The target is a DUF192 domain-containing protein from Eubacterium.

Target sequence: MKEAAVYIEKRKITNIKIANNFWTRFMGLMGKSPKQIENMGGLLIKPCSQIHMFFMKTPIDVIYLNKNNEIIKIDSEVPTGICCKKVKGSKSVLELPSGYATKLGFNSKDRLEVV

Starting binder sequence: MSILEKLEAEIEEKIKQIKEIAENKGSKGALEGYEFFRKKLAKIKRLAKKNEKEAEKLARQAVQAQNVMLALFEKEQKEKEAAELLN

A model of the two together, with the target as the first chain:
Amino acid sequence: MKEAAVYIEKRKITNIKIANNFWTRFMGLMGKSPKQIENMGGLLIKPCSQIHMFFMKTPIDVIYLNKNNEIIKIDSEVPTGICCKKVKGSKSVLELPSGYATKLGFNSKDRLEVV
Amino acid sequence: MSILEKLEAEIEEKIKQIKEIAENKGSKGALEGYEFFRKKLAKIKRLAKKNEKEAEKLARQAVQAQNVMLALFEKEQKEKEAAELLN
Repeated sequence: MKEAAVYIEKRKITNIKIANNFWTRFMGLMGKSPKQIENMGGLLIKPCSQIHMFFMKTPIDVIYLNKNNEIIKIDSEVPTGICCKKVKGSKSVLELPSGYATKLGFNSKDRLEVV
Repeated sequence: MSILEKLEAEIEEKIKQIKEIAENKGSKGALEGYEFFRKKLAKIKRLAKKNEKEAEKLARQAVQAQNVMLALFEKEQKEKEAAELLN
């Protein structure tokens, strides 16, 4: 998977991987332990407007981004084994270790820069 | 048939659909999906002998995940066909 980093106002927030083909977008973080997710930093799934949690080993935090990489919804501690509802306006989704949306200081309407 | 046996049969049928997509369209993603669900079904069958309730939980997730994957294949195919008409 492609590697990148997320910035807010030119401050580096975390490293990430990018899932941008069919298989990586479908797999997401399936089978990853909390430590494995922490070590990668996060996963940006693009394009994406709806996620599933099938075969996930752990809850995660989910950040929905519009076409301008602005945060339009933050779902914390999303449970395993469910399919989430489609989020209108979402063009990509950043998946993080559970609790990391708060820990890394992400807020609604923040604009992310992915480099 | 038990609920688990019905779920296993449904998973098998959808594995065949995914395999057909892999063979007919040459899709690498469909081939990866076929192998993934083939392994999941084998695990579900082994688990069914030891813990039927947990096996049923995995089987329900497998069916739902297959529905998501099949829906993604169909959407991707429609978008590709539309782009080819515009070129």

All structures and binding effects described here were computed rather than measured.

## Design 1: F73L

The predicted binding verdict for F73L in the binder: improved. Position 73, on helix 3, lay against target F22 with either side chain, so the smaller leucine may simply have fitted that ring more comfortably. This design became the template, the running best on which further mutations were made.

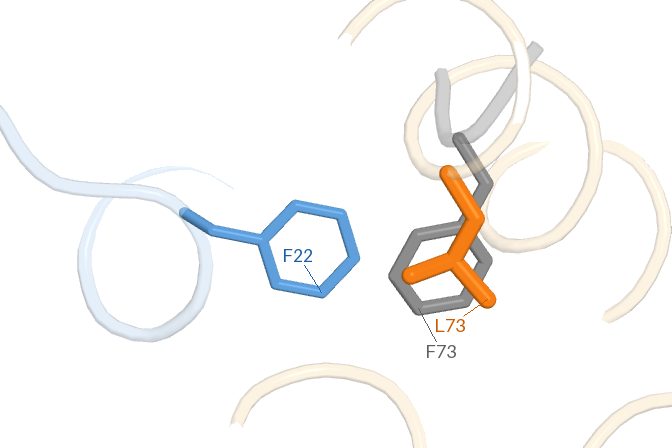
F73L beside target F22, with the old side chain in gray, the new one in orange and the target residue in blue. These views use one predicted model apiece and draw its polar contacts as dashes; some don't hold up in repeat predictions, and the text doesn't count them.

## Design 2: G29N+E35F

Modelled on the target, G29N+E35F was a probable improvement. On helix 2, G29 had only grazed target F22, whereas asparagine supplied a side chain to rest against it. Position 35 made no lasting target contact before or after. That suggested a role for N29, but the mutations were never separated, and both entered the template.

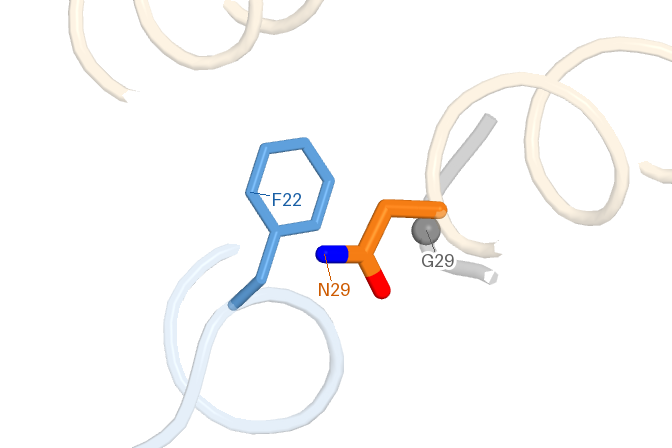
G29N beside target F22.

## Design 3: A62W+L72I

Variant A62W+L72I had far lower predicted target affinity than the template. On helix 3, W62 pressed against target F55, which alanine had scarcely reached, and I72 retained target F22 and F26. However, binder F36 and K40 both lost target F55, and F36 also lost target M27. The bulky indole may have displaced them, though I72 could have contributed to the decline.

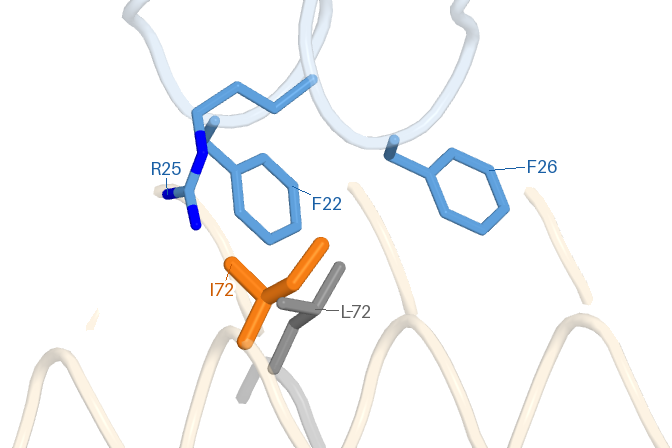
L72I with target F22, R25 and F26.

## Design 4: A62L

With A62L in the binder, predicted binding held steady. Leucine also reached target F55, and binder F36 again lost that ring. The longer side chain apparently traded one hydrophobic contact for another, and the template kept A62.

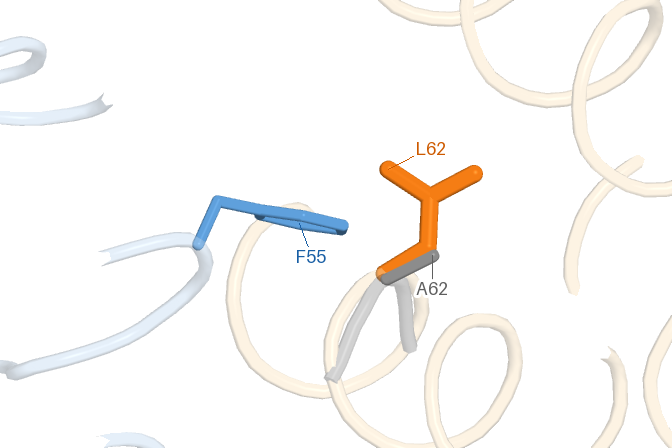
A62L beside target F55.

## Design 5: Q64W+L73W

Q64W+L73W was computed to be a probable severe impairment. In the template, Q64 lay against target F54 and L73 against target F22. With both tryptophans, the binder could not be placed reliably. Excess bulk on helix 3 was a plausible cause, but there were no dependable contacts to inspect.

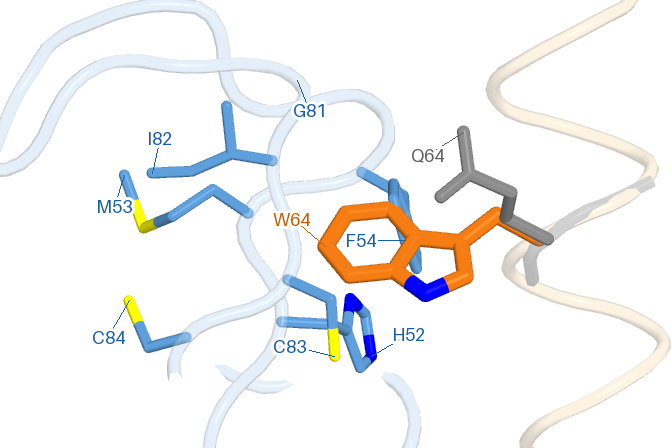
Q64W laid onto the template's pose, near target H52, M53, F54 and G81.

## Design 6: F36E+K40V

Predicted affinity for variant F36E+K40V fell far below the template's. From helix 2, F36 had spanned target W23, F26, M27 and F55, with K40 also leaning on F55. Neither replacement held a stable contact, and binder A65 lost target F54. A carboxylate is poorly suited to such a greasy patch, and valine probably lacked the reach of lysine.

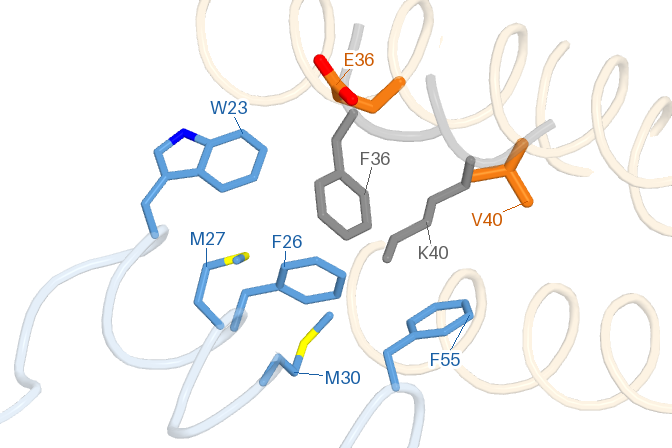
F36E+K40V with target W23, F26, M27, M30 and F55.

## Design 7: K40I+Q61L

The computed verdict on K40I+Q61L: binding worsened greatly. I40 still met target F55. On helix 3, Q61 had touched target F54, F55 and G81 and hydrogen-bonded to the F55 backbone, whereas L61 kept only G81. A leucine side chain cannot make that bond, which offered a likely explanation, although this pair alone could not establish it.

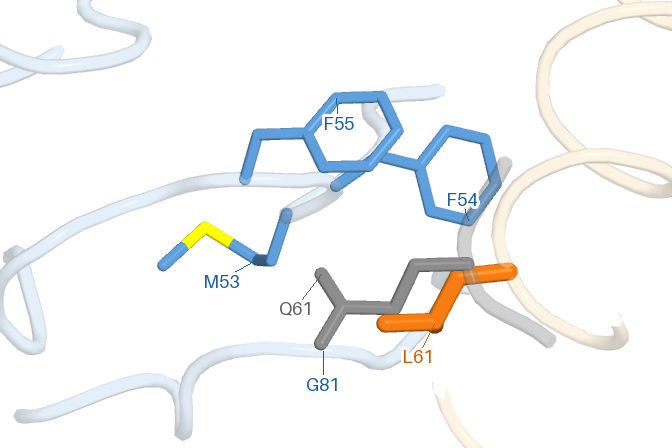
Q61L with target M53, F54, F55 and G81.

## Design 8: G33V+K40L

On the target, G33V+K40L was modelled as a probable major impairment. L40 preserved the contact with target F55. G33 had just brushed target W23, while V33 met target F22. Binder F37 and V68 lost target F26, and binder M69 lost target W23. A branched side chain in glycine's place may have wedged these surfaces apart, though its effect was not isolated.

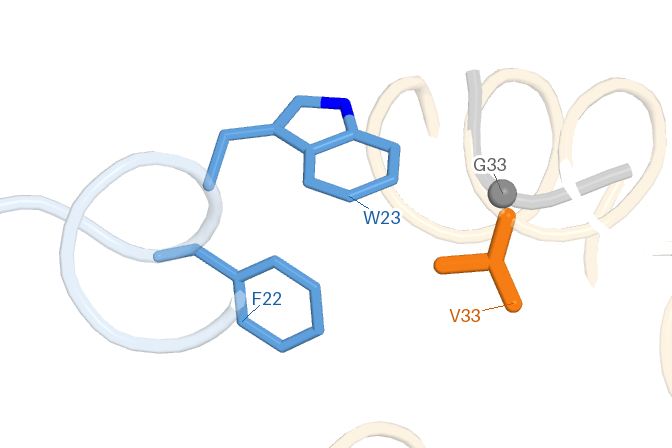
G33V with target F22 and W23.

## Design 9: G33L+F36V

Variant G33L+F36V had much lower expected affinity than the template. It added bulk at binder position 33, near target W23, and removed the broadly engaged ring of binder F36. No trustworthy binding arrangement emerged, so crowding at one site and a cavity at the other remained conjectures.

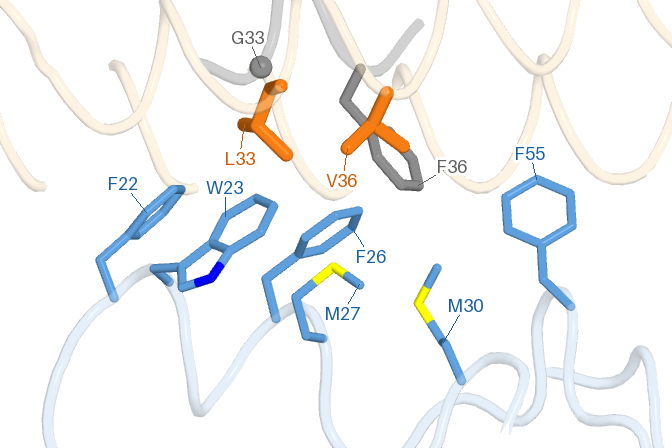
G33L+F36V with target F22, W23, F26, M27, M30 and F55.

## Design 10: M69F+L73W

With M69F+L73W in the binder, predicted binding worsened sharply. M69 had rested on target W23 and F26, and L73, a helical turn away, on target F22. The variant's position on the target was uncertain. Rigid rings may have been too much to fit against a surface already crowded with aromatics.

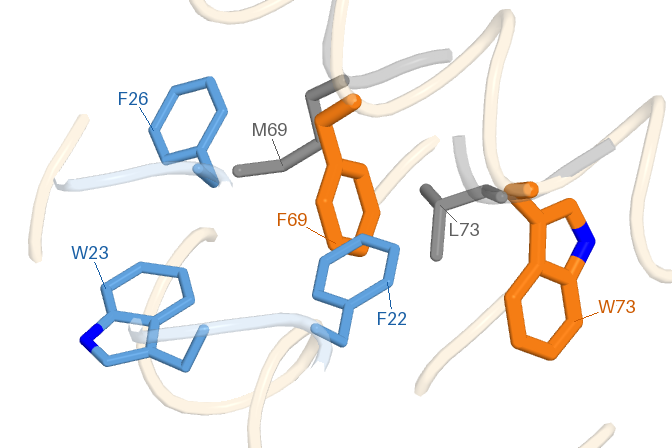
M69F+L73W laid onto the template's pose, with target F22, W23 and F26.

## Design 11: L58Q+L72V

The prediction for L58Q+L72V was a probable impairment. On helix 3, Q58 still touched target F55, though with a more polar side chain. V72 kept target F22 but lost F26, which also slipped away from binder V68. Valine seemed too short to bridge those rings, but either mutation could have been costly.

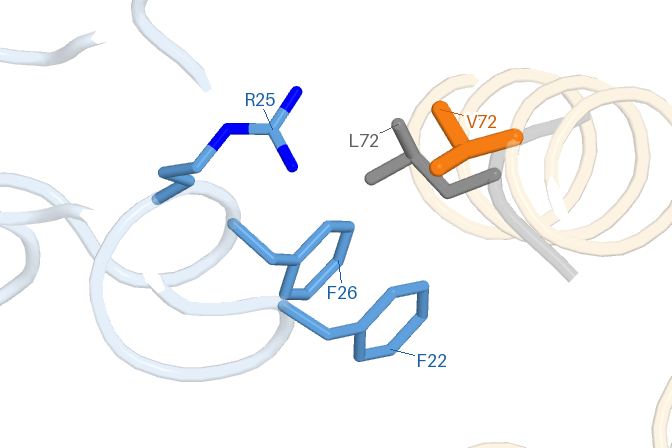
L72V with target F22, R25 and F26.

## Design 12: A65R

Variant A65R came out far below the template in computed affinity. A65, on helix 3, had sat against target F54. Arginine reached target F26, M30, H52, F54 and F55 and hydrogen-bonded to the F26 and F54 backbones. Meanwhile, binder F36 lost target F55 and binder Q61 lost target G81. Burying a large, charged group among mostly hydrophobic residues probably cost more than the new contacts returned.

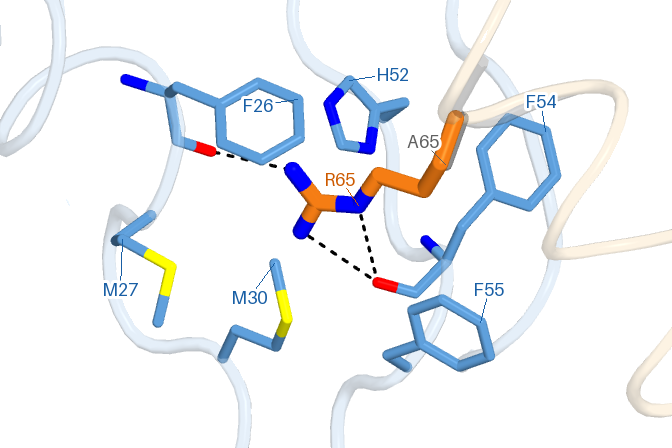
A65R with target F26, M27, M30, H52, F54 and F55.

## Design 13: F36M

The predicted binding verdict for F36M: worsened. Methionine retained target W23, F26, M27 and F55 and added M30, so lost contacts did not explain the result. A flat, rigid phenyl ring may have suited this aromatic patch better than a flexible chain.

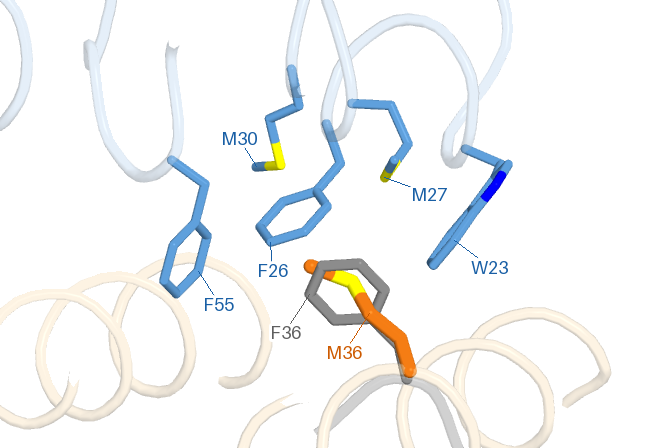
F36M with target W23, F26, M27, M30 and F55.

## Design 14: L58V

Modelled on the target, L58V was a probable wash. Leucine had rested against target F55, while the shorter valine hardly reached it, suggesting that this contact contributed little. The template kept L58.

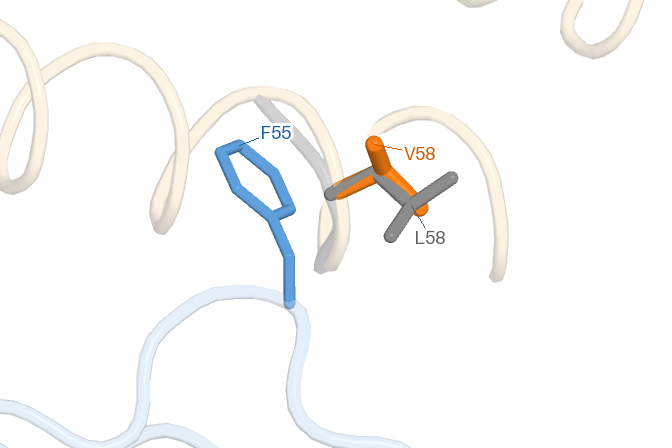
L58V beside target F55.

## Design 15: E32R

Variant E32R had higher predicted target affinity than the template and replaced it. Both side chains at this helix 2 position lay against target W23, and binder M69 regained a contact with target F22 that had vanished in design 2. Arginine can pair favorably with an indole through cation–π attraction, a plausible but unconfirmed advantage over glutamate.

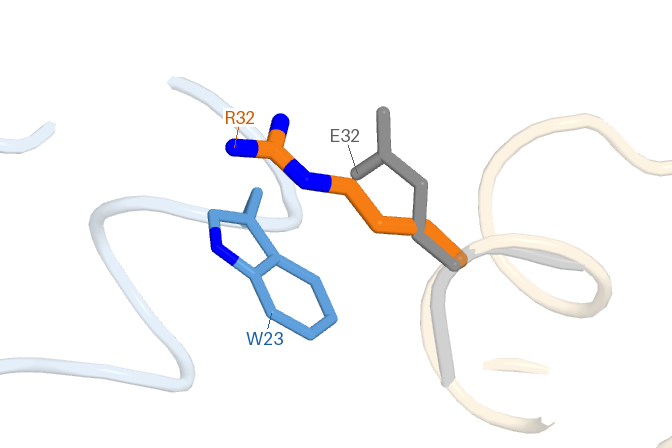
E32R beside target W23.

## Design 16: Q64G+L72M

With Q64G+L72M in the binder, computed binding improved. M72 kept target F22 and F26 and extended to R25. G64 largely gave up target F54, but binder V68 picked it up, while binder A65 gained target F26 and binder F36 gained target M30. Trimming one side chain and lengthening another may have let helix 3 settle closer. Both mutations joined the template, their separate shares unknown.

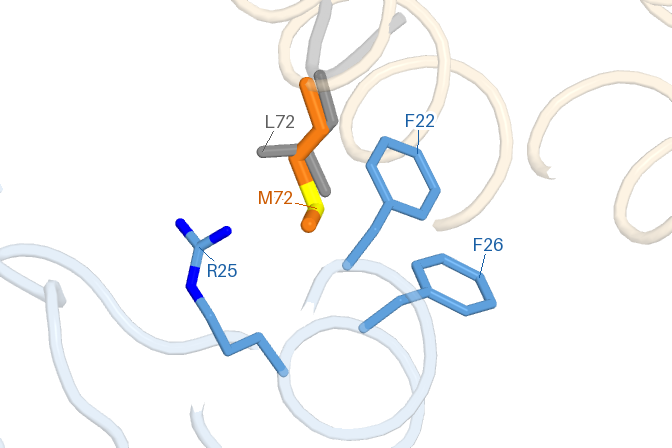
L72M with target F22, R25 and F26.

## Design 17: K40I

The prediction for K40I was a probable wash, and the template kept lysine. Isoleucine maintained the contact with target F55, although binder F36 lost target M30 and binder Q61 lost target G81. Position 40 apparently served through its hydrocarbon more than its charge. Despite the changed template, this also pointed to Q61L as the main liability in design 7.

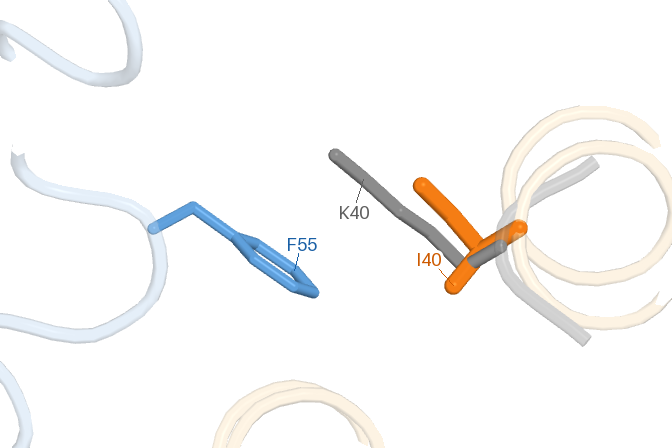
K40I beside target F55.

## Design 18: L73M

Variant L73M was similar to the template in expected affinity and was not carried forward. Methionine met target F22 as leucine had, suggesting that either medium-sized hydrophobic side chain would serve.

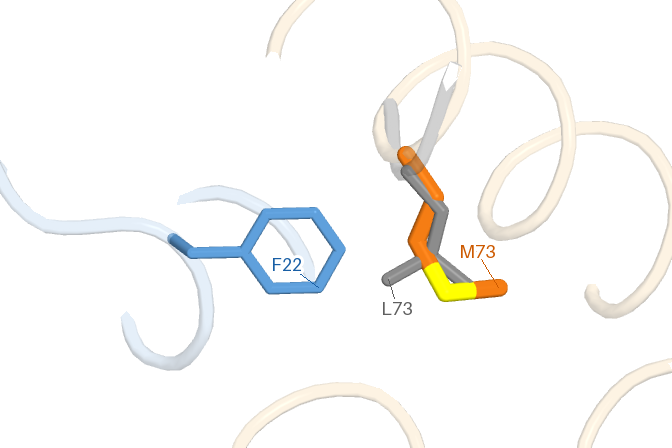
L73M beside target F22.

## Design 19: F36W+L73P

The computed verdict on F36W+L73P: binding worsened. W36 kept the same target partners as phenylalanine, but P73 nearly lost target F22, the binder shifted, and its Q61 left target G81. Proline may have distorted helix 3, or the larger indole may have forced the movement.

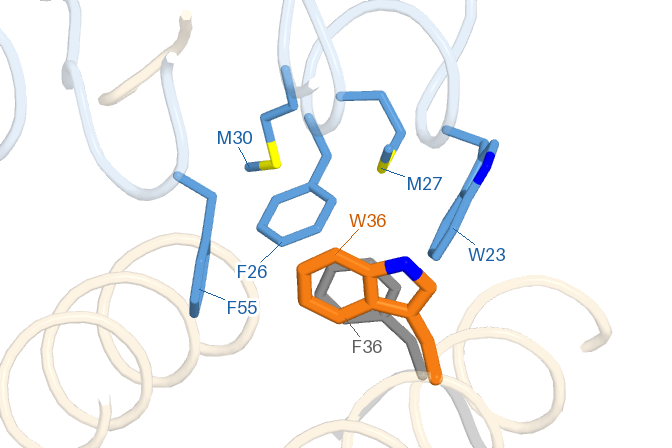
F36W with target W23, F26, M27, M30 and F55.

## What the predictions favor

Design 16 was the best overall, with far better predicted binding than the start. It carried G29N+E32R+E35F+Q64G+L72M+F73L, and its interface was modelled with confidence.

Final binder sequence: MSILEKLEAEIEEKIKQIKEIAENKGSKNALRGYFFFRKKLAKIKRLAKKNEKEAEKLARQAVGAQNVMLAMLEKEQKEKEAAELLN

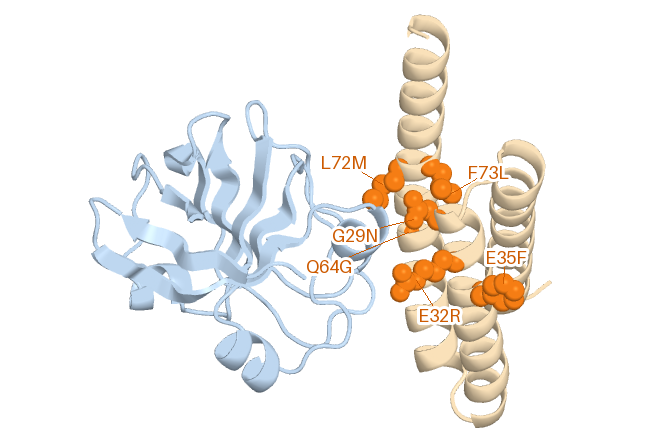
The final complex, with the target in pale blue, the binder in pale orange and side chains that differ from the start as orange spheres.

The target offered a largely aromatic surface: helical F22, W23 and F26 alongside F54 and F55 in a loop. The predictions favor covering it with closely fitted, mostly hydrophobic side chains from binder helices 2 and 3.

On helix 2, they favor phenylalanine at 36 to bridge the target's helix and loop, supported by F37 against target F26. Arginine is preferred to glutamate at 32, beside target W23, and lysine or isoleucine serves at 40, beside target F55. N29, against target F22, was favored only as part of a pair.

On helix 3, they favor glutamine at 61 for its hydrogen bond to the target F55 backbone, a small alanine at 65, and leucine or methionine at 73. Binder V68, M69 and M72 complete the cover over target F26 and its neighbors, although M72 was tested only together with G64.

The predictions argue against arginine at binder position 65 and against giving up F36. Less certainly, since these changes came in pairs, they discourage bulk at 33, leucine at 61, β-branched residues at 72, large rings at 64 and 69, and tryptophan or proline at 73. Extra contacts alone were a poor guide: both A65R and F36M reached more of the target yet lowered predicted affinity.